Scientist: What is the target?

Colleague: It is a STAS domain-containing protein from Micromonosporaceae, and the sequence may represent just one domain. The site is a largely hydrophobic surface formed by helices and neighbouring loops.

Scientist: The target sequence is: MTTPLQITTGHTADGGAQLRAVGEIDLTNAEQFADRLRAALSPGVRLQVDLTRVDYLDSAALATLFAHAEQLDIRISPLNEALLVFSGLDQLATVEVVPSGGDADGSGDGRGRL

The starting minibinder, 84 residues long, is: MKKRKKKTIEEVAEENAKLLYEFSKGDEELMKKIAELAELVEKGDTKEAYEKEREIRKSKKDRIFDILLIGFIAVVVALAAANQ

Predicted structure:
Amino acid sequence: MTTPLQITTGHTADGGAQLRAVGEIDLTNAEQFADRLRAALSPGVRLQVDLTRVDYLDSAALATLFAHAEQLDIRISPLNEALLVFSGLDQLATVEVVPSGGDADGSGDGRGRL
Amino acid sequence: MKKRKKKTIEEVAEENAKLLYEFSKGDEELMKKIAELAELVEKGDTKEAYEKEREIRKSKKDRIFDILLIGFIAVVVALAAANQ
């Protein structure tokens, strides 16, 4: 059974390429995510990947981000900050943490920021 | 802007391996399982590697370890693909 994932491509206000994902990315849809991301890439051109409405990123999704990290400007919610920082992805890609990247102020466990 | 420190994917993989080792040292069985996982990735058995990763996380049941293992497999899979 495939986990629901919505992927939209377009452009930022500055005209740069953007890919936005909504939902969860797991093994059932990670290939779809990888295919869509690669399709949005152009050699030597940066891509904004907006993951602020993604609640879960599995290891396969993260591998896709690592594979193209040097071309990516990644936007995430605070929920996924620890994953990107402790994995070291923020050392390869540009990462921006966007509070409430669509409304969810859901650092719901209250542990605070590291 | 003061964030011009770009690392290579190899350097990130090394750092991930160090963190995972520091978390796992002293647990010989866990270290063996992690080595087997890395071997699956090196052989290109990526689907099996993701399944092994899940098994390891179920046996350890630790949130910090989960993040470290997820990051480790992700970076080594990406690194292996880059070496094609």

How do they meet?

Colleague: The structures and outcomes here are all computed, so real binding may differ. The binder's helix 4 lies across target L62, A63, F66, L83 and F86. Its helix 1 reaches S87, G88 and L92, while its helix 3 meets L27, S59 and A60.

Scientist: What does A74->V + V75->Q do in helix 4?

Colleague: That variant is far inferior to the start by the score. Binder A74 sits against target L62, A63 and F66; valine leaves A63 and picks up S59 and S87. Glutamine at 75 trades contact with target F66 for a hydrogen bond to the S87 backbone, and binder V12 also loses F66. The hydrophobic fit seems disturbed, though either substitution could be responsible.

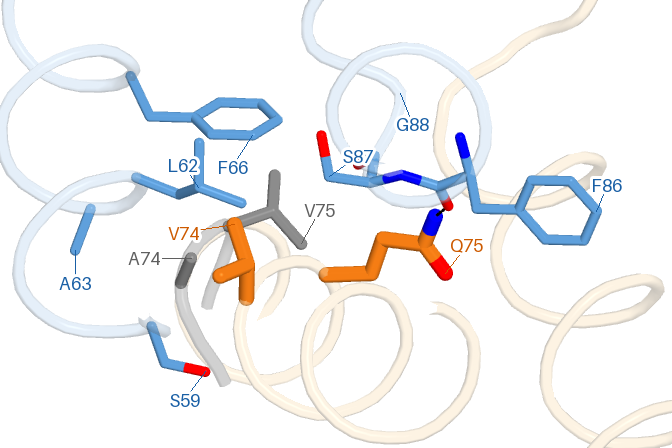
A74->V + V75->Q near target L62, A63, F66 and S87, with old side chains gray, new ones orange and target residues blue. The close-ups each come from a single predicted structure, whose polar contacts are dashed; only those that persist from model to model count as bonds in the text.

Scientist: And K3->Q + A78->M?

Colleague: By the score, it is much inferior. Binder position 3, in the opening loop, has no lasting hold on the target with either residue. Methionine at 78 meets target F66 and A67, just as alanine does. Its length may be awkward there, but the contacts do not explain the drop.

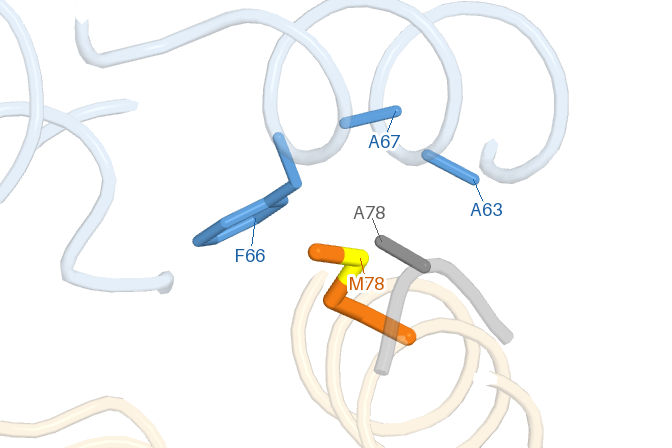
A78->M beside target A63, F66 and A67.

Scientist: How does K7->L + V75->W fare?

Colleague: It is inferior by a wide margin. Binder K7, in the opening loop, rests on target Q91 and forms a backbone hydrogen bond with it, whereas leucine only grazes it. Tryptophan at 75 keeps target F66, adds S87 and L92, and hydrogen bonds to the S87 backbone. Meanwhile binder N16 shifts its hydrogen bond from S87 to F86, and V12 loses F66. The large ring may be displacing helix 1.

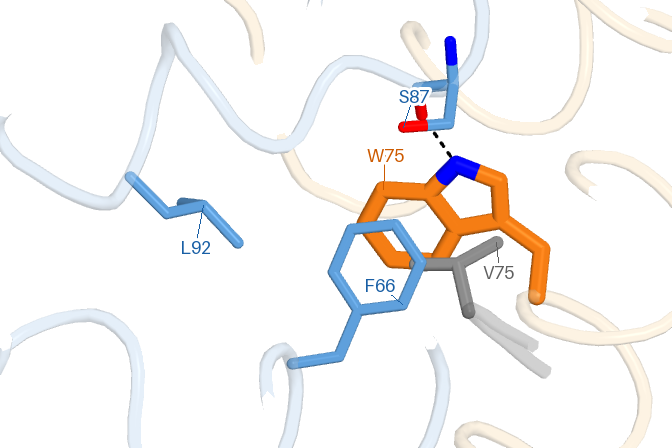
V75->W among target F66, S87 and L92.

Scientist: What about G71->N + A78->Y?

Colleague: The score puts it far below the start. Binder G71, in helix 4, only brushes the target; asparagine reaches L83, F86 and S87 and hydrogen bonds to the L83 backbone. Tyrosine at 78 keeps target F66 but exchanges A67 for L92, while binder V12 loses both F66 and L92. I infer that added bulk disrupts the existing fit, without knowing which substitution matters more.

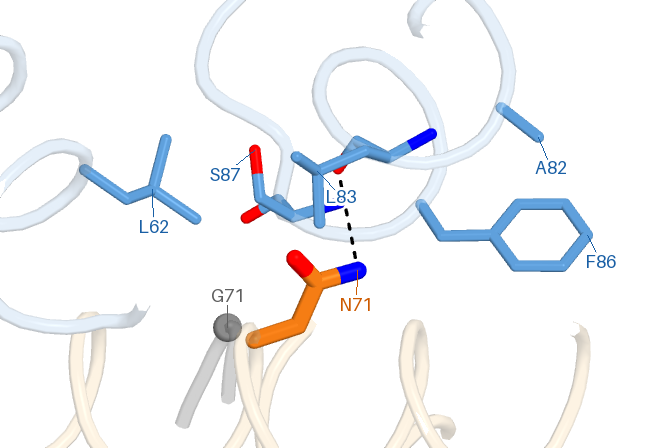
G71->N near target L83, F86 and S87.

Scientist: What happens with L19->A + I70->R?

Colleague: This variant is superior by the score and becomes the best design so far. Binder L19, in helix 1, only skims target F86, and alanine gives that up. In helix 4, arginine at 70 keeps isoleucine's contacts with target S59 and L83, adds Y56, and hydrogen bonds to the L57 backbone. Binder R54 also gains target L27. Arginine plausibly suits this border, with its carbon chain against hydrophobic surface and its tip at a polar loop, although its effect is not isolated.

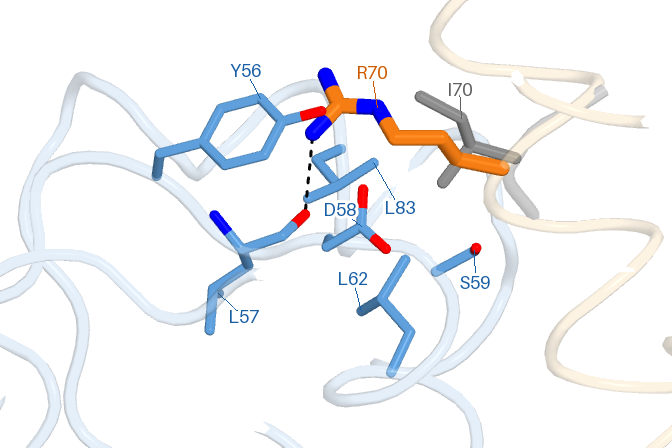
I70->R beside target Y56, L57, S59 and L83.

Scientist: With those carried forward, how is I64->P + A74->Y?

Colleague: It is greatly inferior to the best design so far, and the model cannot place the binder reliably. Binder I64 has no regular target partner, but proline could distort helix 4. Tyrosine may also be too large for the space A74 occupies against target L62, A63 and F66. Both explanations remain guesses.

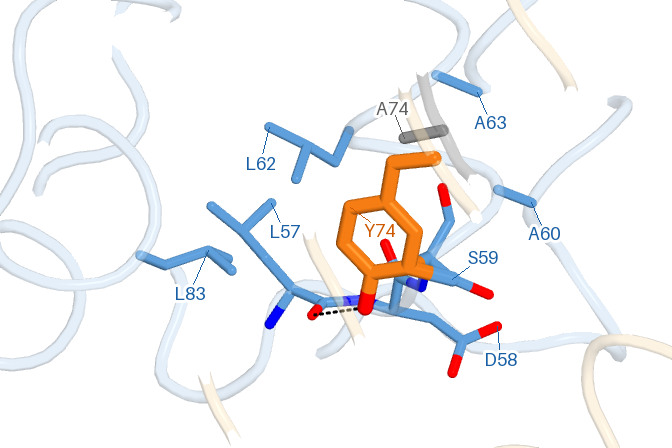
A74->Y near target S59, L62 and A63.

Scientist: And I64->V alone?

Colleague: The score is essentially unchanged, so I64 stays. Neither side chain consistently engages the target, which probably makes this small trim easy to tolerate.

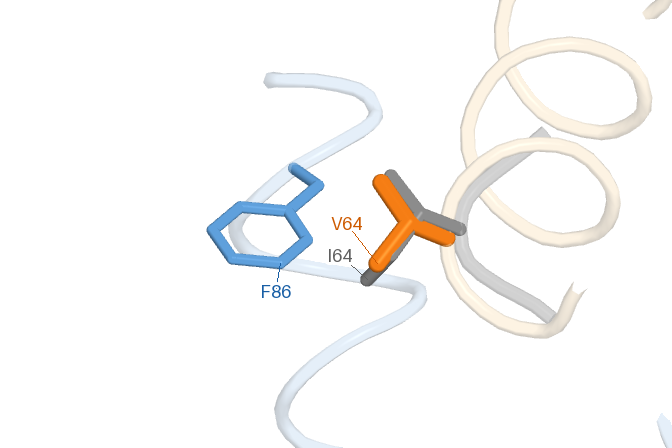
I64->V with target F86.

Scientist: What comes of Y50->R + I67->F?

Colleague: That pair is inferior by the score. Binder Y50, in helix 3, covers target L27, S59 and A60, while arginine retains only L27. Phenylalanine at binder position 67, in helix 4, meets the same A82, L83 and F86 as isoleucine. The salt bridge between binder R57 and target D58 also disappears. Losing tyrosine's broad ring is a plausible cause, but phenylalanine may contribute.

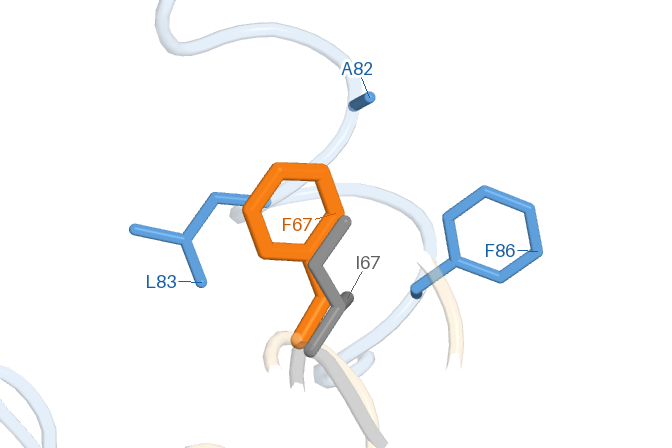
I67->F against target A82, L83 and F86.

Scientist: How about A78->I?

Colleague: By the score it is plainly inferior. Isoleucine keeps target F66 and A67 and adds A63, but binder V77 loses A63. This substitution comes alone, so position 78 is responsible. Together with the methionine and tyrosine variants, it suggests that a small side chain lets helix 4 lie closer to the target.

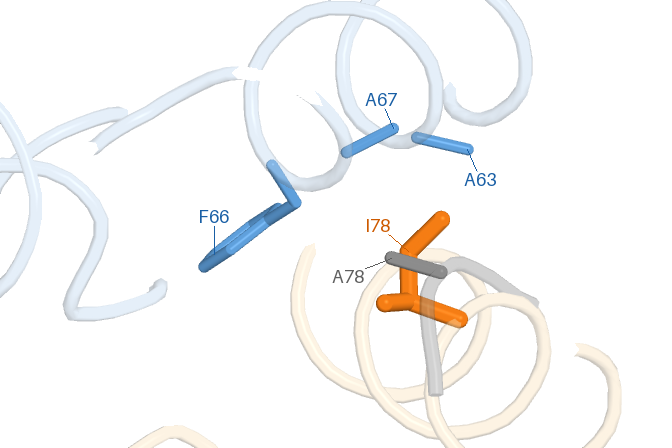
A78->I beside target A63, F66 and A67.

Scientist: What does K5->F + A74->F give?

Colleague: A far inferior variant, with no trustworthy predicted arrangement of the complex. Binder K5 is a loop residue in faint contact with target Q91, whereas A74 is tucked against L62, A63 and F66. Crowding at 74 would fit the valine and tyrosine results too, although each of these variants carries another substitution.

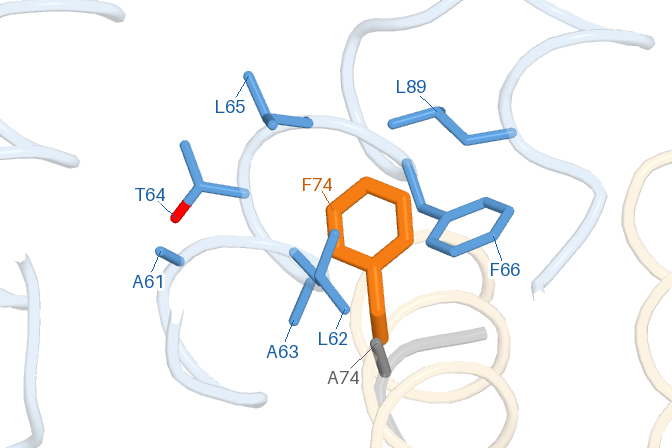
A74->F near target L62, A63 and F66, with the variant laid onto the earlier design's pose.

Scientist: Does L68->I change anything?

Colleague: It is about level by the score and is not kept. Binder L68, in helix 4, just brushes target F86, and isoleucine loses that touch. Binder R70 gains contact with target D58, with no evident benefit. Position 68 appears peripheral.

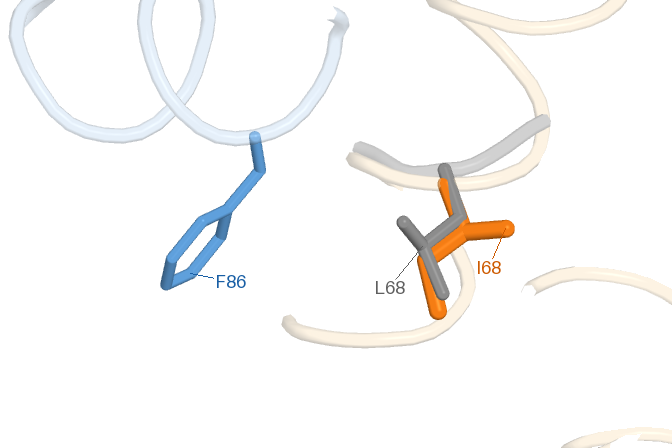
L68->I near target F86.

Scientist: And K7->M?

Colleague: The score hardly distinguishes it from the best design so far, so lysine remains. Methionine lies against target Q91 as lysine does. A long, flexible side chain may be enough there, even without a charge.

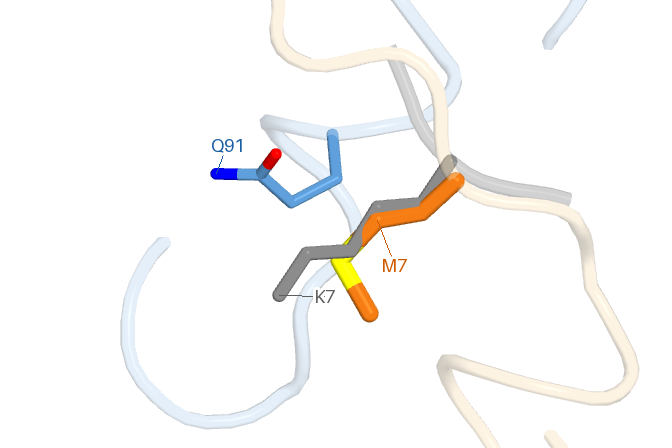
K7->M beside target Q91.

Scientist: What about K7->T + V12->S?

Colleague: This one is inferior by the score. Threonine at 7 no longer holds target Q91. In helix 1, binder V12 nestles against target F66, G88 and L92, but serine only grazes S87 and G88. A small polar residue probably covers that hydrophobic patch poorly, though either loss could matter.

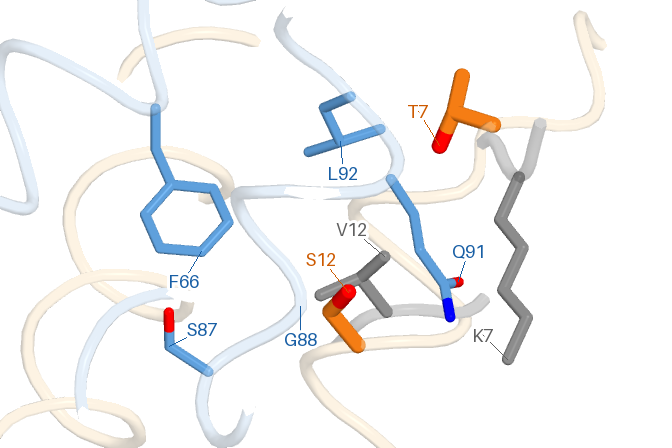
K7->T + V12->S near target F66, G88, Q91 and L92.

Scientist: How does K3->N + E53->Y turn out?

Colleague: It comes out heavily inferior. Binder position 3 again stays clear of the target. Binder E53, in helix 3, hydrogen bonds to target S59 while sitting near the similarly charged D58. Tyrosine removes that charge and touches S59, but loses the hydrogen bond, and binder R57 loses its salt bridge to D58. These polar links may outweigh any relief from repulsion.

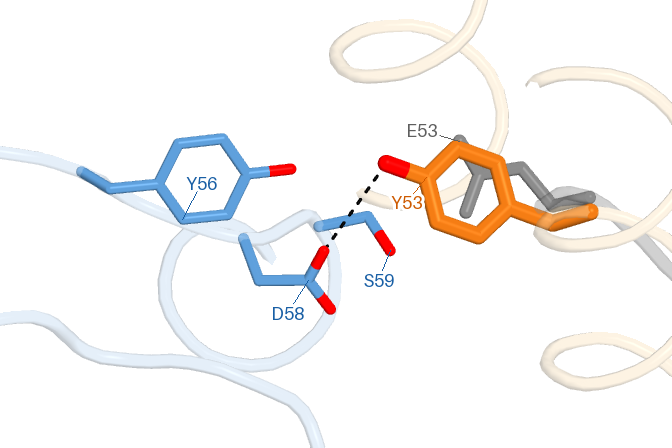
E53->Y near target Y56, D58 and S59.

Scientist: And F65->L + D66->S?

Colleague: The score finds it superior, making it the best design so far. Neither original residue in the binder's helix 4 engages the target consistently, and leucine at 65 does not either. Serine at 66 lightly touches target L114, and binder R70 gains target D58. Removing an acid near the target's acidic tail might help, but these modest contact changes do not settle the cause.

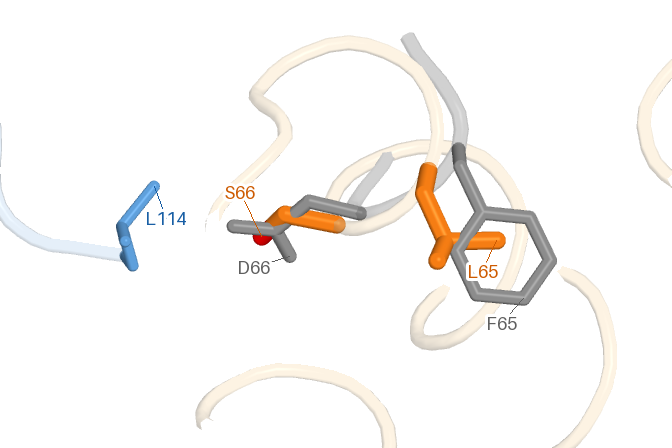
F65->L + D66->S with target L114.

Scientist: Building on that, what does R4->E + R57->H do?

Colleague: The result is inferior by the score. Binder R4, in the opening loop, hydrogen bonds to target T94, and glutamate loses that contact. Binder R57, in helix 3, hydrogen bonds to target Y56 and forms a salt bridge with D58; the shorter, mostly neutral histidine does neither. Binder E53 also loses its hydrogen bond to S59. Either arginine could be important.

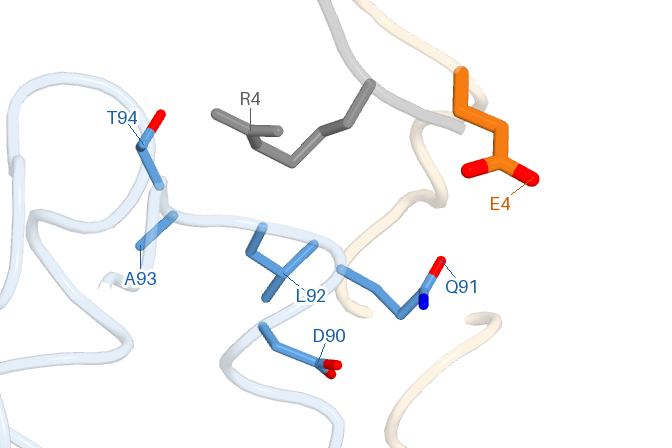
R4->E near target D90, Q91 and T94.

Scientist: What about E53->D?

Colleague: It is superior by the score and is kept. Aspartate preserves the hydrogen bond to target S59 and remains near the negative D58, while binder S66 settles more firmly against target L114. The shorter acid may hold that hydrogen bond with less freedom or strain, which would also fit tyrosine's poor showing, but the contacts leave the reason open.

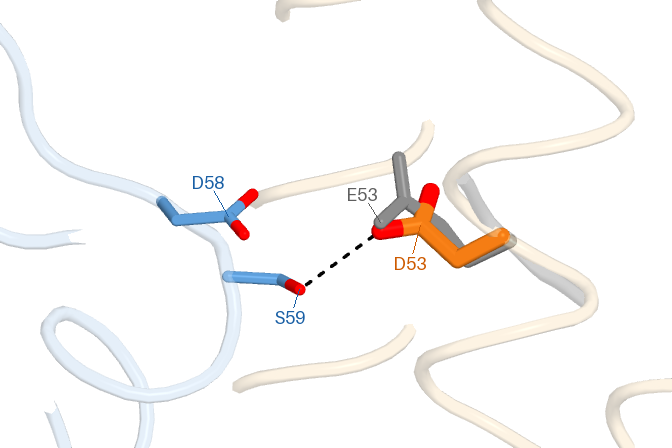
E53->D beside target D58 and S59.

Scientist: Which design is best overall?

Colleague: The one carrying L19->A + E53->D + F65->L + D66->S + I70->R. It is far superior to the start by the score, and its interface is predicted with confidence. Its sequence is: MKKRKKKTIEEVAEENAKALYEFSKGDEELMKKIAELAELVEKGDTKEAYEKDREIRKSKKDRILSILLRGFIAVVVALAAANQ

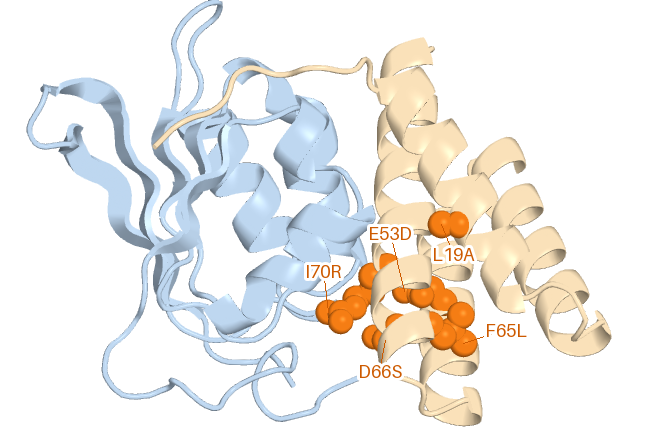
The final complex, with the target pale blue, the binder pale orange and side chains that differ from the start as orange spheres.

Scientist: So what does this target want from a binder?

Colleague: The predictions favor a close hydrophobic fit around target F66. That means alanine at binder positions 74 and 78, with valines at 12, 75 and 77, and I67 against target L83 and F86. Binder N16 supplies a hydrogen bond to the target's S87 backbone, and a long side chain at 7 reaches Q91.

Around target Y56 through S59, they favor a polar network. Binder D53 hydrogen bonds to S59, and binder R57 pairs with Y56 and D58, with Y50 covering L27, S59 and A60 nearby. Binder R70 spans L83 and the L57 backbone, and in the final model forms a salt bridge with target D109. A small, neutral residue at binder position 66 fits beside target L114.

The predictions argue against bulk at binder positions 74, 75 and 78, a polar residue at 12, and losing the polar links at 53 and 57. Most of that evidence comes from paired substitutions, with the preferences at 53 and 78 most directly supported. Extra contacts alone are a poor guide, since a larger side chain can gain them while its neighbours lose theirs.